# A helical minibinder against Arabidopsis PHD finger-like domain-containing protein 5A

Target sequence: MAKHHPDLIMCRKQPGIAIGRLCEKCDGKCVICDSYVRPCTLVRICDECNYGSFQGRCVICGGVGISDAYYCKECTQQEKDRDGCPKIVNLGSAKTDLFYERKKYGFKKR

Starting binder: SPEEEIAVVRILIEMYRELLEFAKEKRRELIRMRREYERRGLEEDREDLAWVKYRIRKTEQRMREYRQEIRDLQRELRELQ

Backbone model:
């Protein structure tokens, strides 16, 4: 069960090579315990969570990703970085969808 | 349609303004942390202080990027109107 969203769950599928992202609000948080402790291990997310319009979204809240996501040292020592893709599933908003759609396809002005 | 384009641009401006405000708050928080580590002057805090300084620089870079995006979108909005 995800600490920061107790009524939602983490993906837990096999991680790929893609690095998870965090939004401005979540920047600095460990994706497991929400601590602001210095990062230890980069978050990897599964290919499904990194596909298409989901690419680059915040692992914790689904917003616009702006920095790399990480596990803190304590969570890494407890091997919580090994429990699969930590992205919270079923998050999104119409504004965030529009942002990534515009960024991906661009709105050309020529 | 031009009306749809205008609505999209206005939403994007709003989103970048929100990102900028969160970055400003994050920067203030990080500066407070930096000052506390510097006040303590403890060797054990050396790596944490370096990390906070790094995050301040990256946050300031993002703030500059957000301001530029807002300016570009505002120009686009004027051209559509």
């Amino acid at each position: 069960m995800a600490k920061h969203h107790p009524d939602l769950i983490m993906c837990r599928k096999q991680p790929g090579i893609a690095i998870g992202r965090l939004c401005e609000k979540c920047d600095g948080k460990c994706v497991i315990c929400d601590s602001y402790v210095r990062p230890c291990t980069l978050v990897r997310i599964c290919d499904e969570c990194n596909y298409g319009s989901f690419q680059g979204r915040c692992v914790i809240c689904g917003g616009v990703g702006i920095s790399d996501a990480y596990y803190c040292k304590e969570c890494t020592q407890q091997e919580k970085d090994r429990d699969g893709c930590p992205k919270i599933v079923n998050l999104g908003s119409a504004k965030t969808d529009l942002f990534y759609e515009r960024k991906k396809y661009g709105f050309k002005k020529r | 349609s031009p009306e749809e384009e205008i609505a999209v641009v206005r939403i994007l401006i709003e989103m970048y303004r929100e990102l900028l405000e969160f970055a400003k708050e994050k920067r203030r928080e990080l500066i407070r942390m930096r000052r506390e580590y510097e006040r303590r002057g403890l060797e054990e805090d050396r790596e944490d202080l370096a990390w906070v300084k790094y995050r301040i620089r990256k946050t300031e870079q993002r703030m500059r990027e957000y301001r530029q995006e807002i300016r570009d979108l505002q120009r686009e909005l004027r051209e559509l109107q």

The site on our target, PHD finger-like domain-containing protein 5A, had two parts. A helix presented Lys95, Leu98, Phe99 and Arg102, while loops offered Glu24, Lys25, Asp27, Arg38, Pro39 and Ile66. The binder laid two helices across both. Every structure and outcome here was predicted by computer, and none was measured in an assay.

## F22Y

We begin in the binder's first helix, where Phe22 rested against the target's Lys25. With tyrosine there, the mutant ranked about the same and was set aside. Tyr22 touched target Glu24 as well as Lys25, but its hydroxyl apparently added little.

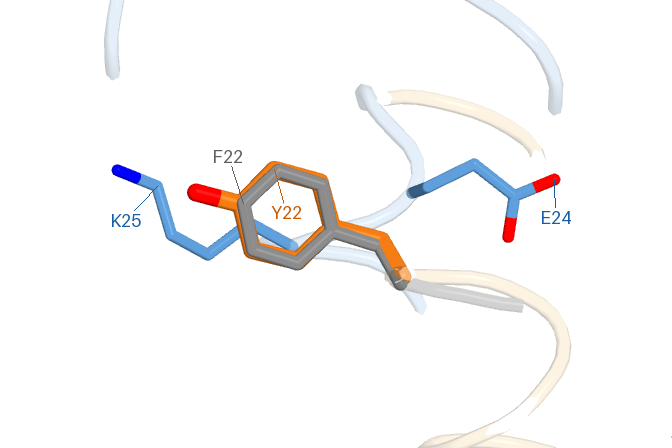
F22Y beside target Glu24 and Lys25, with the old side chain gray, the new one orange and target residues blue. Dashes in these pictures mark polar contacts in a single prediction; the discussion ignores those that don't recur across predictions.

## Y16F

The binder's Tyr16 lay against target Phe99. Removing its hydroxyl probably weakened predicted binding, so tyrosine stayed. Phe16 still met Phe99, and the contacts offered no clear explanation.

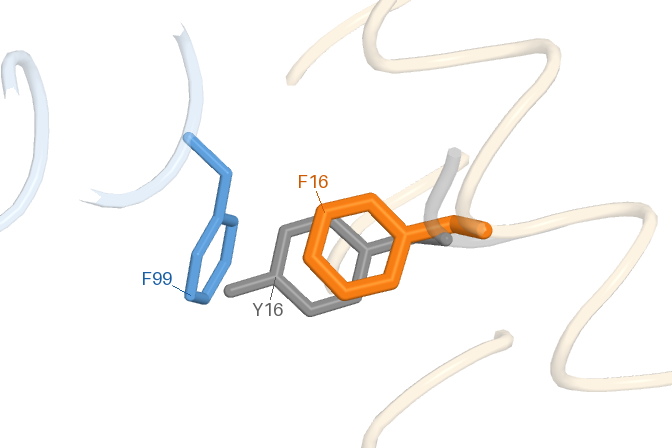
Y16F beside target Phe99.

## F22L and Q68R

This mutant changed both Phe22, next to target Lys25, and Gln68, a second-helix residue with no lasting target contact. Its rank hardly moved, and neither change was kept. Leu22 reached target Glu24 and Lys25, while Arg68 found no partner, suggesting that position 22 could manage without a ring.

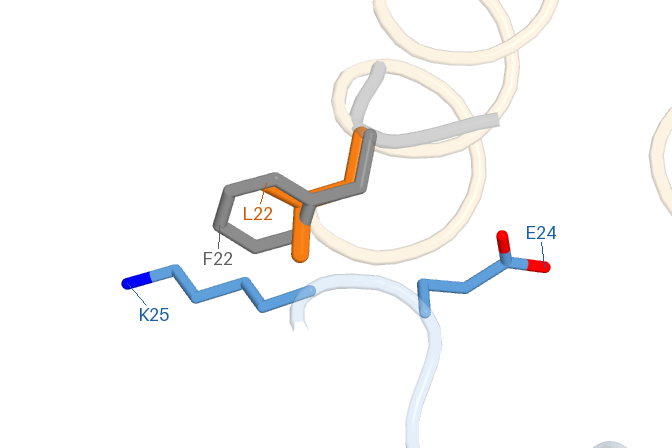
F22L beside target Glu24 and Lys25.

## L80W

Near the binder's C-terminus, Leu80 had no regular contact with the target. Tryptophan left predicted binding essentially unchanged and was not adopted. The larger side chain also stayed unengaged, which likely explained the indifference.

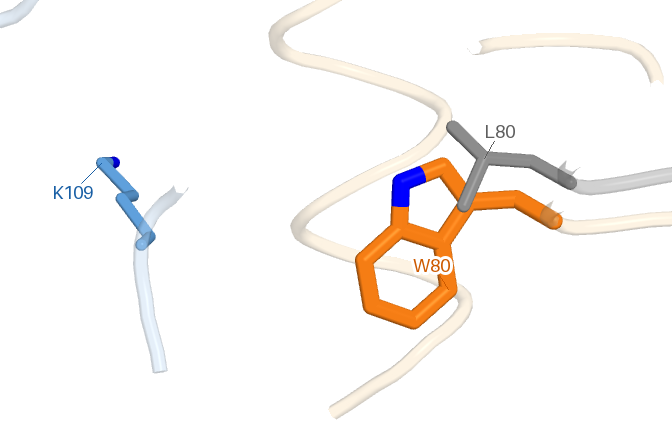
L80W with target Lys109.

## L19M and W51Y

Leu19, in the binder's first helix, touched target Glu24, and Trp51, in the second, covered target Arg38 and Pro39. The double mutant ranked higher and became the running best.

Met19 now met target Val64, Tyr51 kept both of tryptophan's partners, and binder Ala23 settled against target Glu24. Flexible methionine or the smaller ring may have fitted the loops more comfortably, but neither change was tried alone.

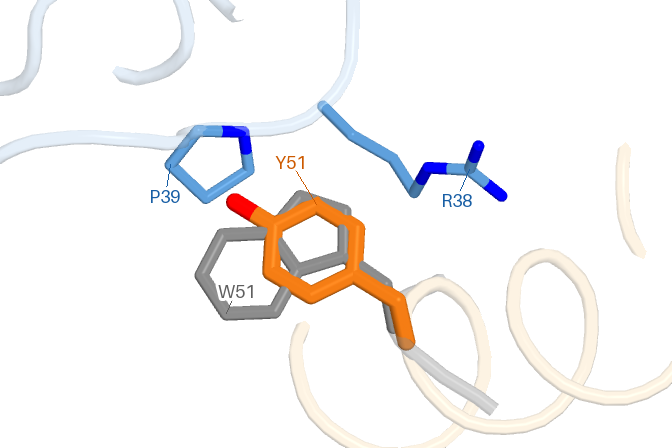
W51Y beside target Arg38 and Pro39.

## L12D

In the running best, first-helix Leu12 nestled among target Phe99, Arg102 and Phe107. The aspartate mutant was predicted to bind worse and was dropped. Asp12 formed a salt bridge with target Arg110, but the binder shifted, and its Met15 lost target Lys95 and Phe99. A carboxylate is costly to bury, and probably could not replace leucine against aromatic rings.

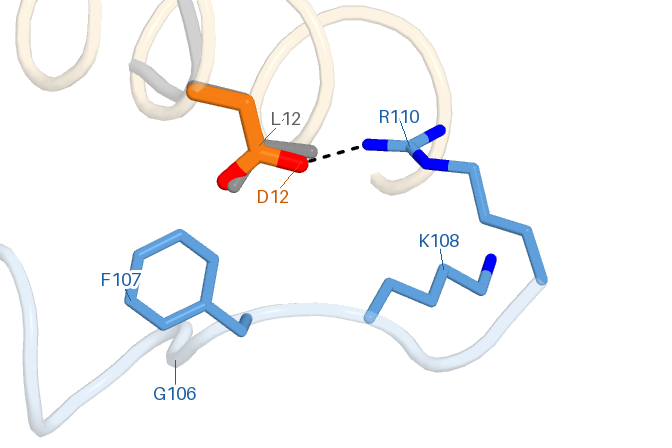
L12D with target Gly106, Phe107, Lys108 and Arg110, the old binder overlaid on the new pose.

## R55Q

From the second helix, Arg55 held target Asp27 through a salt bridge and a hydrogen bond to its backbone. Glutamine ranked about level, and arginine was retained. Gln55 only grazed target Asp27 and Gly28, while the binder moved and brought its Val8 and Val9 against target Phe107. That packing may have offset the loss.

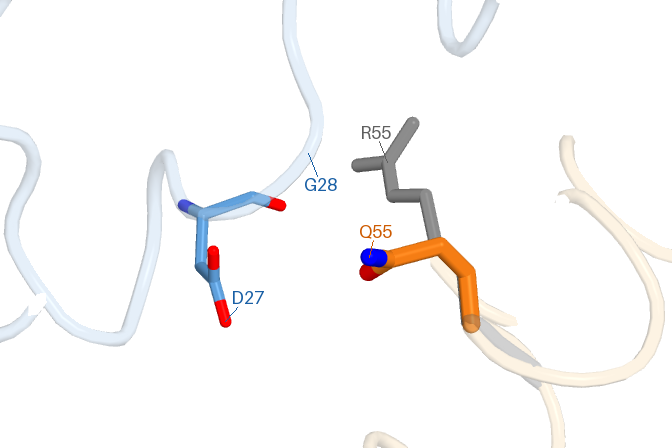
R55Q with target Asp27 and Gly28, the old binder overlaid on the new pose.

## E29I

Glu29, in the binder's first helix, made no persistent target contact. With isoleucine, predicted binding was stronger, and the change was carried forward.

Ile29 had no steady partner either. One turn away, however, binder Lys26 traded its hydrogen bond to the backbone of target Asp27 for one to that of Glu24, and gained salt bridges with both. Perhaps removing a neighbouring negative charge freed the lysine to engage the target's acids.

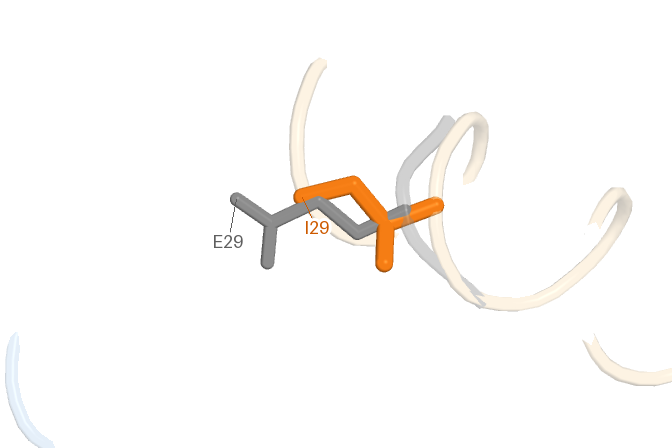
E29I, with no target residue near enough to draw.

## F22L

By now, binder Phe22 leaned on both Glu24 and Lys25 of the target. Leucine ranked slightly higher, giving a new running best. It kept the same partners, so the contacts did not explain the gain. Its earlier neutral showing had come in a different background, alongside Q68R.

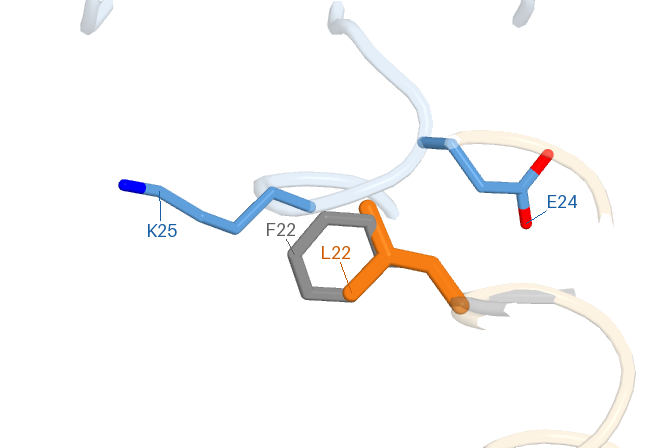
F22L beside target Glu24 and Lys25.

## E5Y and Y66F

Near the binder's N-terminus, Glu5 just brushed target Arg102, while second-helix Tyr66 lay against target Glu24 and hydrogen-bonded to it. This mutant was predicted to bind far worse and was discarded.

Phe66 kept the packing but lost the hydrogen bond. Tyr5 lay along target Phe107, Lys108 and Lys109, bonding to the backbone there. In the shifted pose, binder Ile11 lost target Lys95 and Leu98, and binder Leu12 lost target Phe99. A competing attachment, the missing hydroxyl, or both could have been responsible.

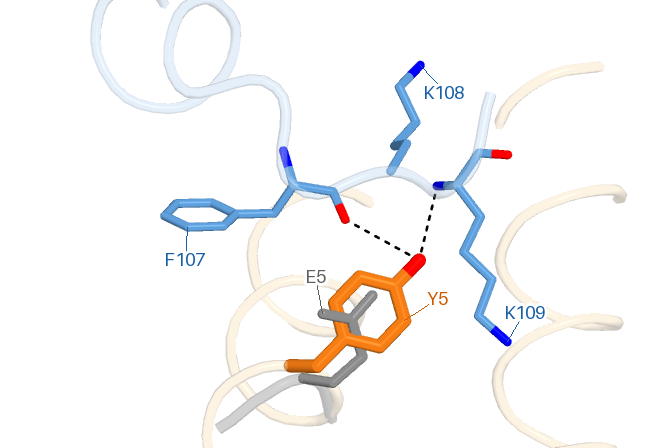
E5Y with target Phe107, Lys108 and Lys109, the old binder overlaid on the new pose.

## Y51F

The binder's Tyr51 sat on target Arg38 and Pro39. Phenylalanine made no appreciable difference to the ranking, so tyrosine remained. Phe51 held the same contacts, suggesting that the ring did the work.

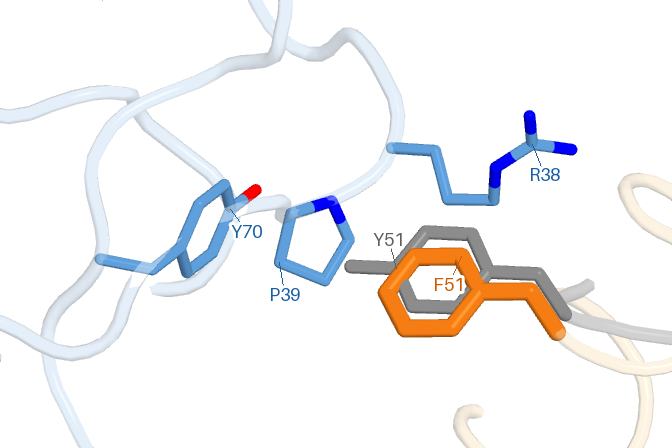
Y51F with target Arg38, Pro39 and Tyr70.

## L22R

Binder Leu22 spanned target Glu24 and Lys25. Predicted binding was weaker with arginine, and leucine stayed. Arg22 touched only Lys25, and binder Lys26 stopped packing against target Asp27. A positive charge probably sat poorly so near those lysines.

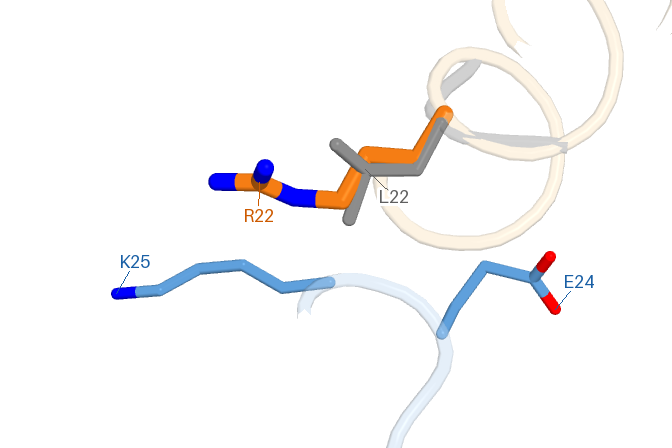
L22R beside target Glu24 and Lys25.

## I11T and M19R

In the first helix, Ile11 pressed against target Lys95 and Leu98, while Met19 by now only skimmed target Glu24, Val64 and Ile66. The mutant ranked far lower and was abandoned.

The binder shifted, with Thr11 meeting target Lys104 and Arg19 meeting target Ile66 and Phe107. Binder Leu12 lost target Phe99 and Arg102, and binder Met15 lost target Lys95. Making this hydrophobic face more polar likely unseated it, though the two changes could not be separated.

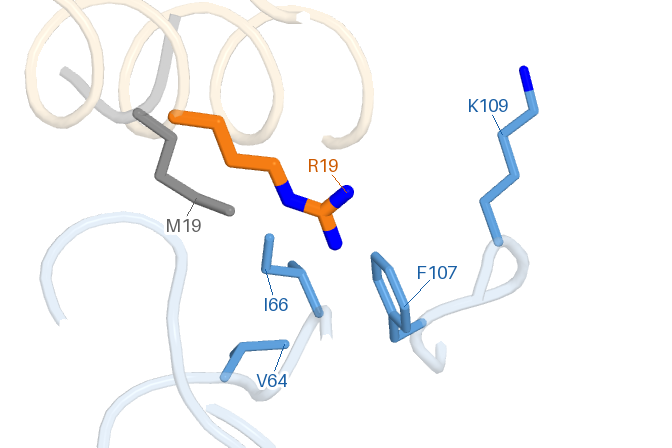
M19R with target Val64, Ile66, Phe107 and Lys109.

## L22Y

Tyrosine replaced binder Leu22, the neighbour of target Glu24 and Lys25. The mutant was predicted to bind about as well, leaving the running best in place. Tyr22 kept both contacts, consistent with a position that accepted various bulky, uncharged side chains.

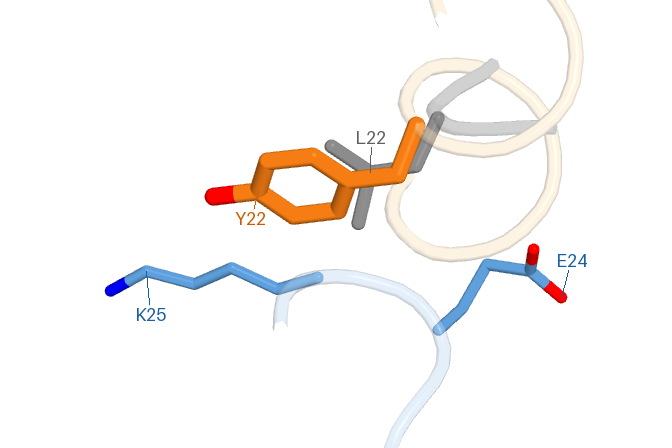
L22Y beside target Glu24 and Lys25.

## L22F and E65K

Here Leu22, against target Glu24 and Lys25, reverted to phenylalanine, and second-helix Glu65, which lacked a steady target partner, became lysine. The ranking was much the same, and neither change was kept. Phe22 preserved the packing and Lys65 stayed unengaged, which probably left little to distinguish the designs.

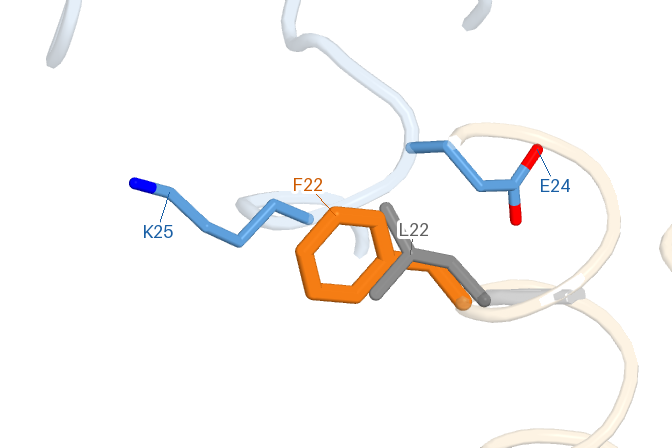
L22F beside target Glu24 and Lys25.

## L19M, F22L, E29I and W51Y together

The best design overall carried these four changes and ranked far higher than the start, with an interface predicted at moderate confidence.

Final binder: SPEEEIAVVRILIEMYREMLELAKEKRRILIRMRREYERRGLEEDREDLAYVKYRIRKTEQRMREYRQEIRDLQRELRELQ

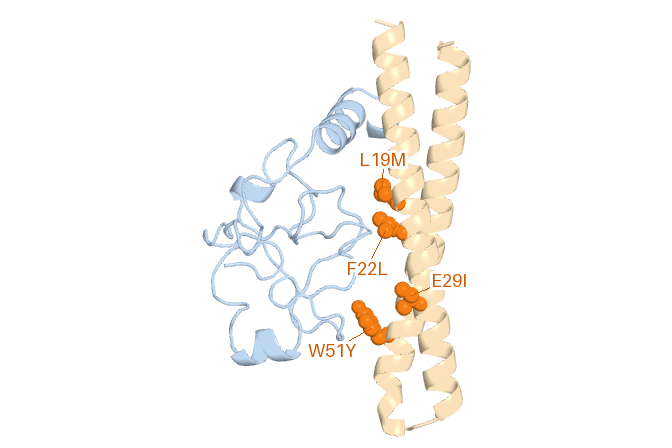
The final complex, with the target pale blue, the binder pale orange and side chains that differ from the start as orange spheres.

So what did this target want? The predictions favored a hydrophobic binder face, formed by Ile11, Leu12, Met15 and Tyr16, against the target helix bearing Leu98 and Phe99. At the loops, they favored a bulky, uncharged residue at binder position 22, narrowly leucine, and accepted tyrosine or phenylalanine at 51. Methionine at 19 was supported only together with W51Y, and isoleucine outranked glutamate at 29.

Around that packing, binder Lys26, Arg62 and the replaceable Arg55 faced the acidic patch of target Glu24 and Asp27, where binder Tyr66 added a hydrogen bond. Binder Glu47 and Asp48 paired with target Arg38, and binder Glu76 with target Arg102, though these pairs went untested.

The predictions argued against aspartate at 12, arginine at 22 and probably phenylalanine at 16. Above all, they disfavored E5Y with Y66F and I11T with M19R, both of which gained new contacts while disturbing the packing on the target's helix.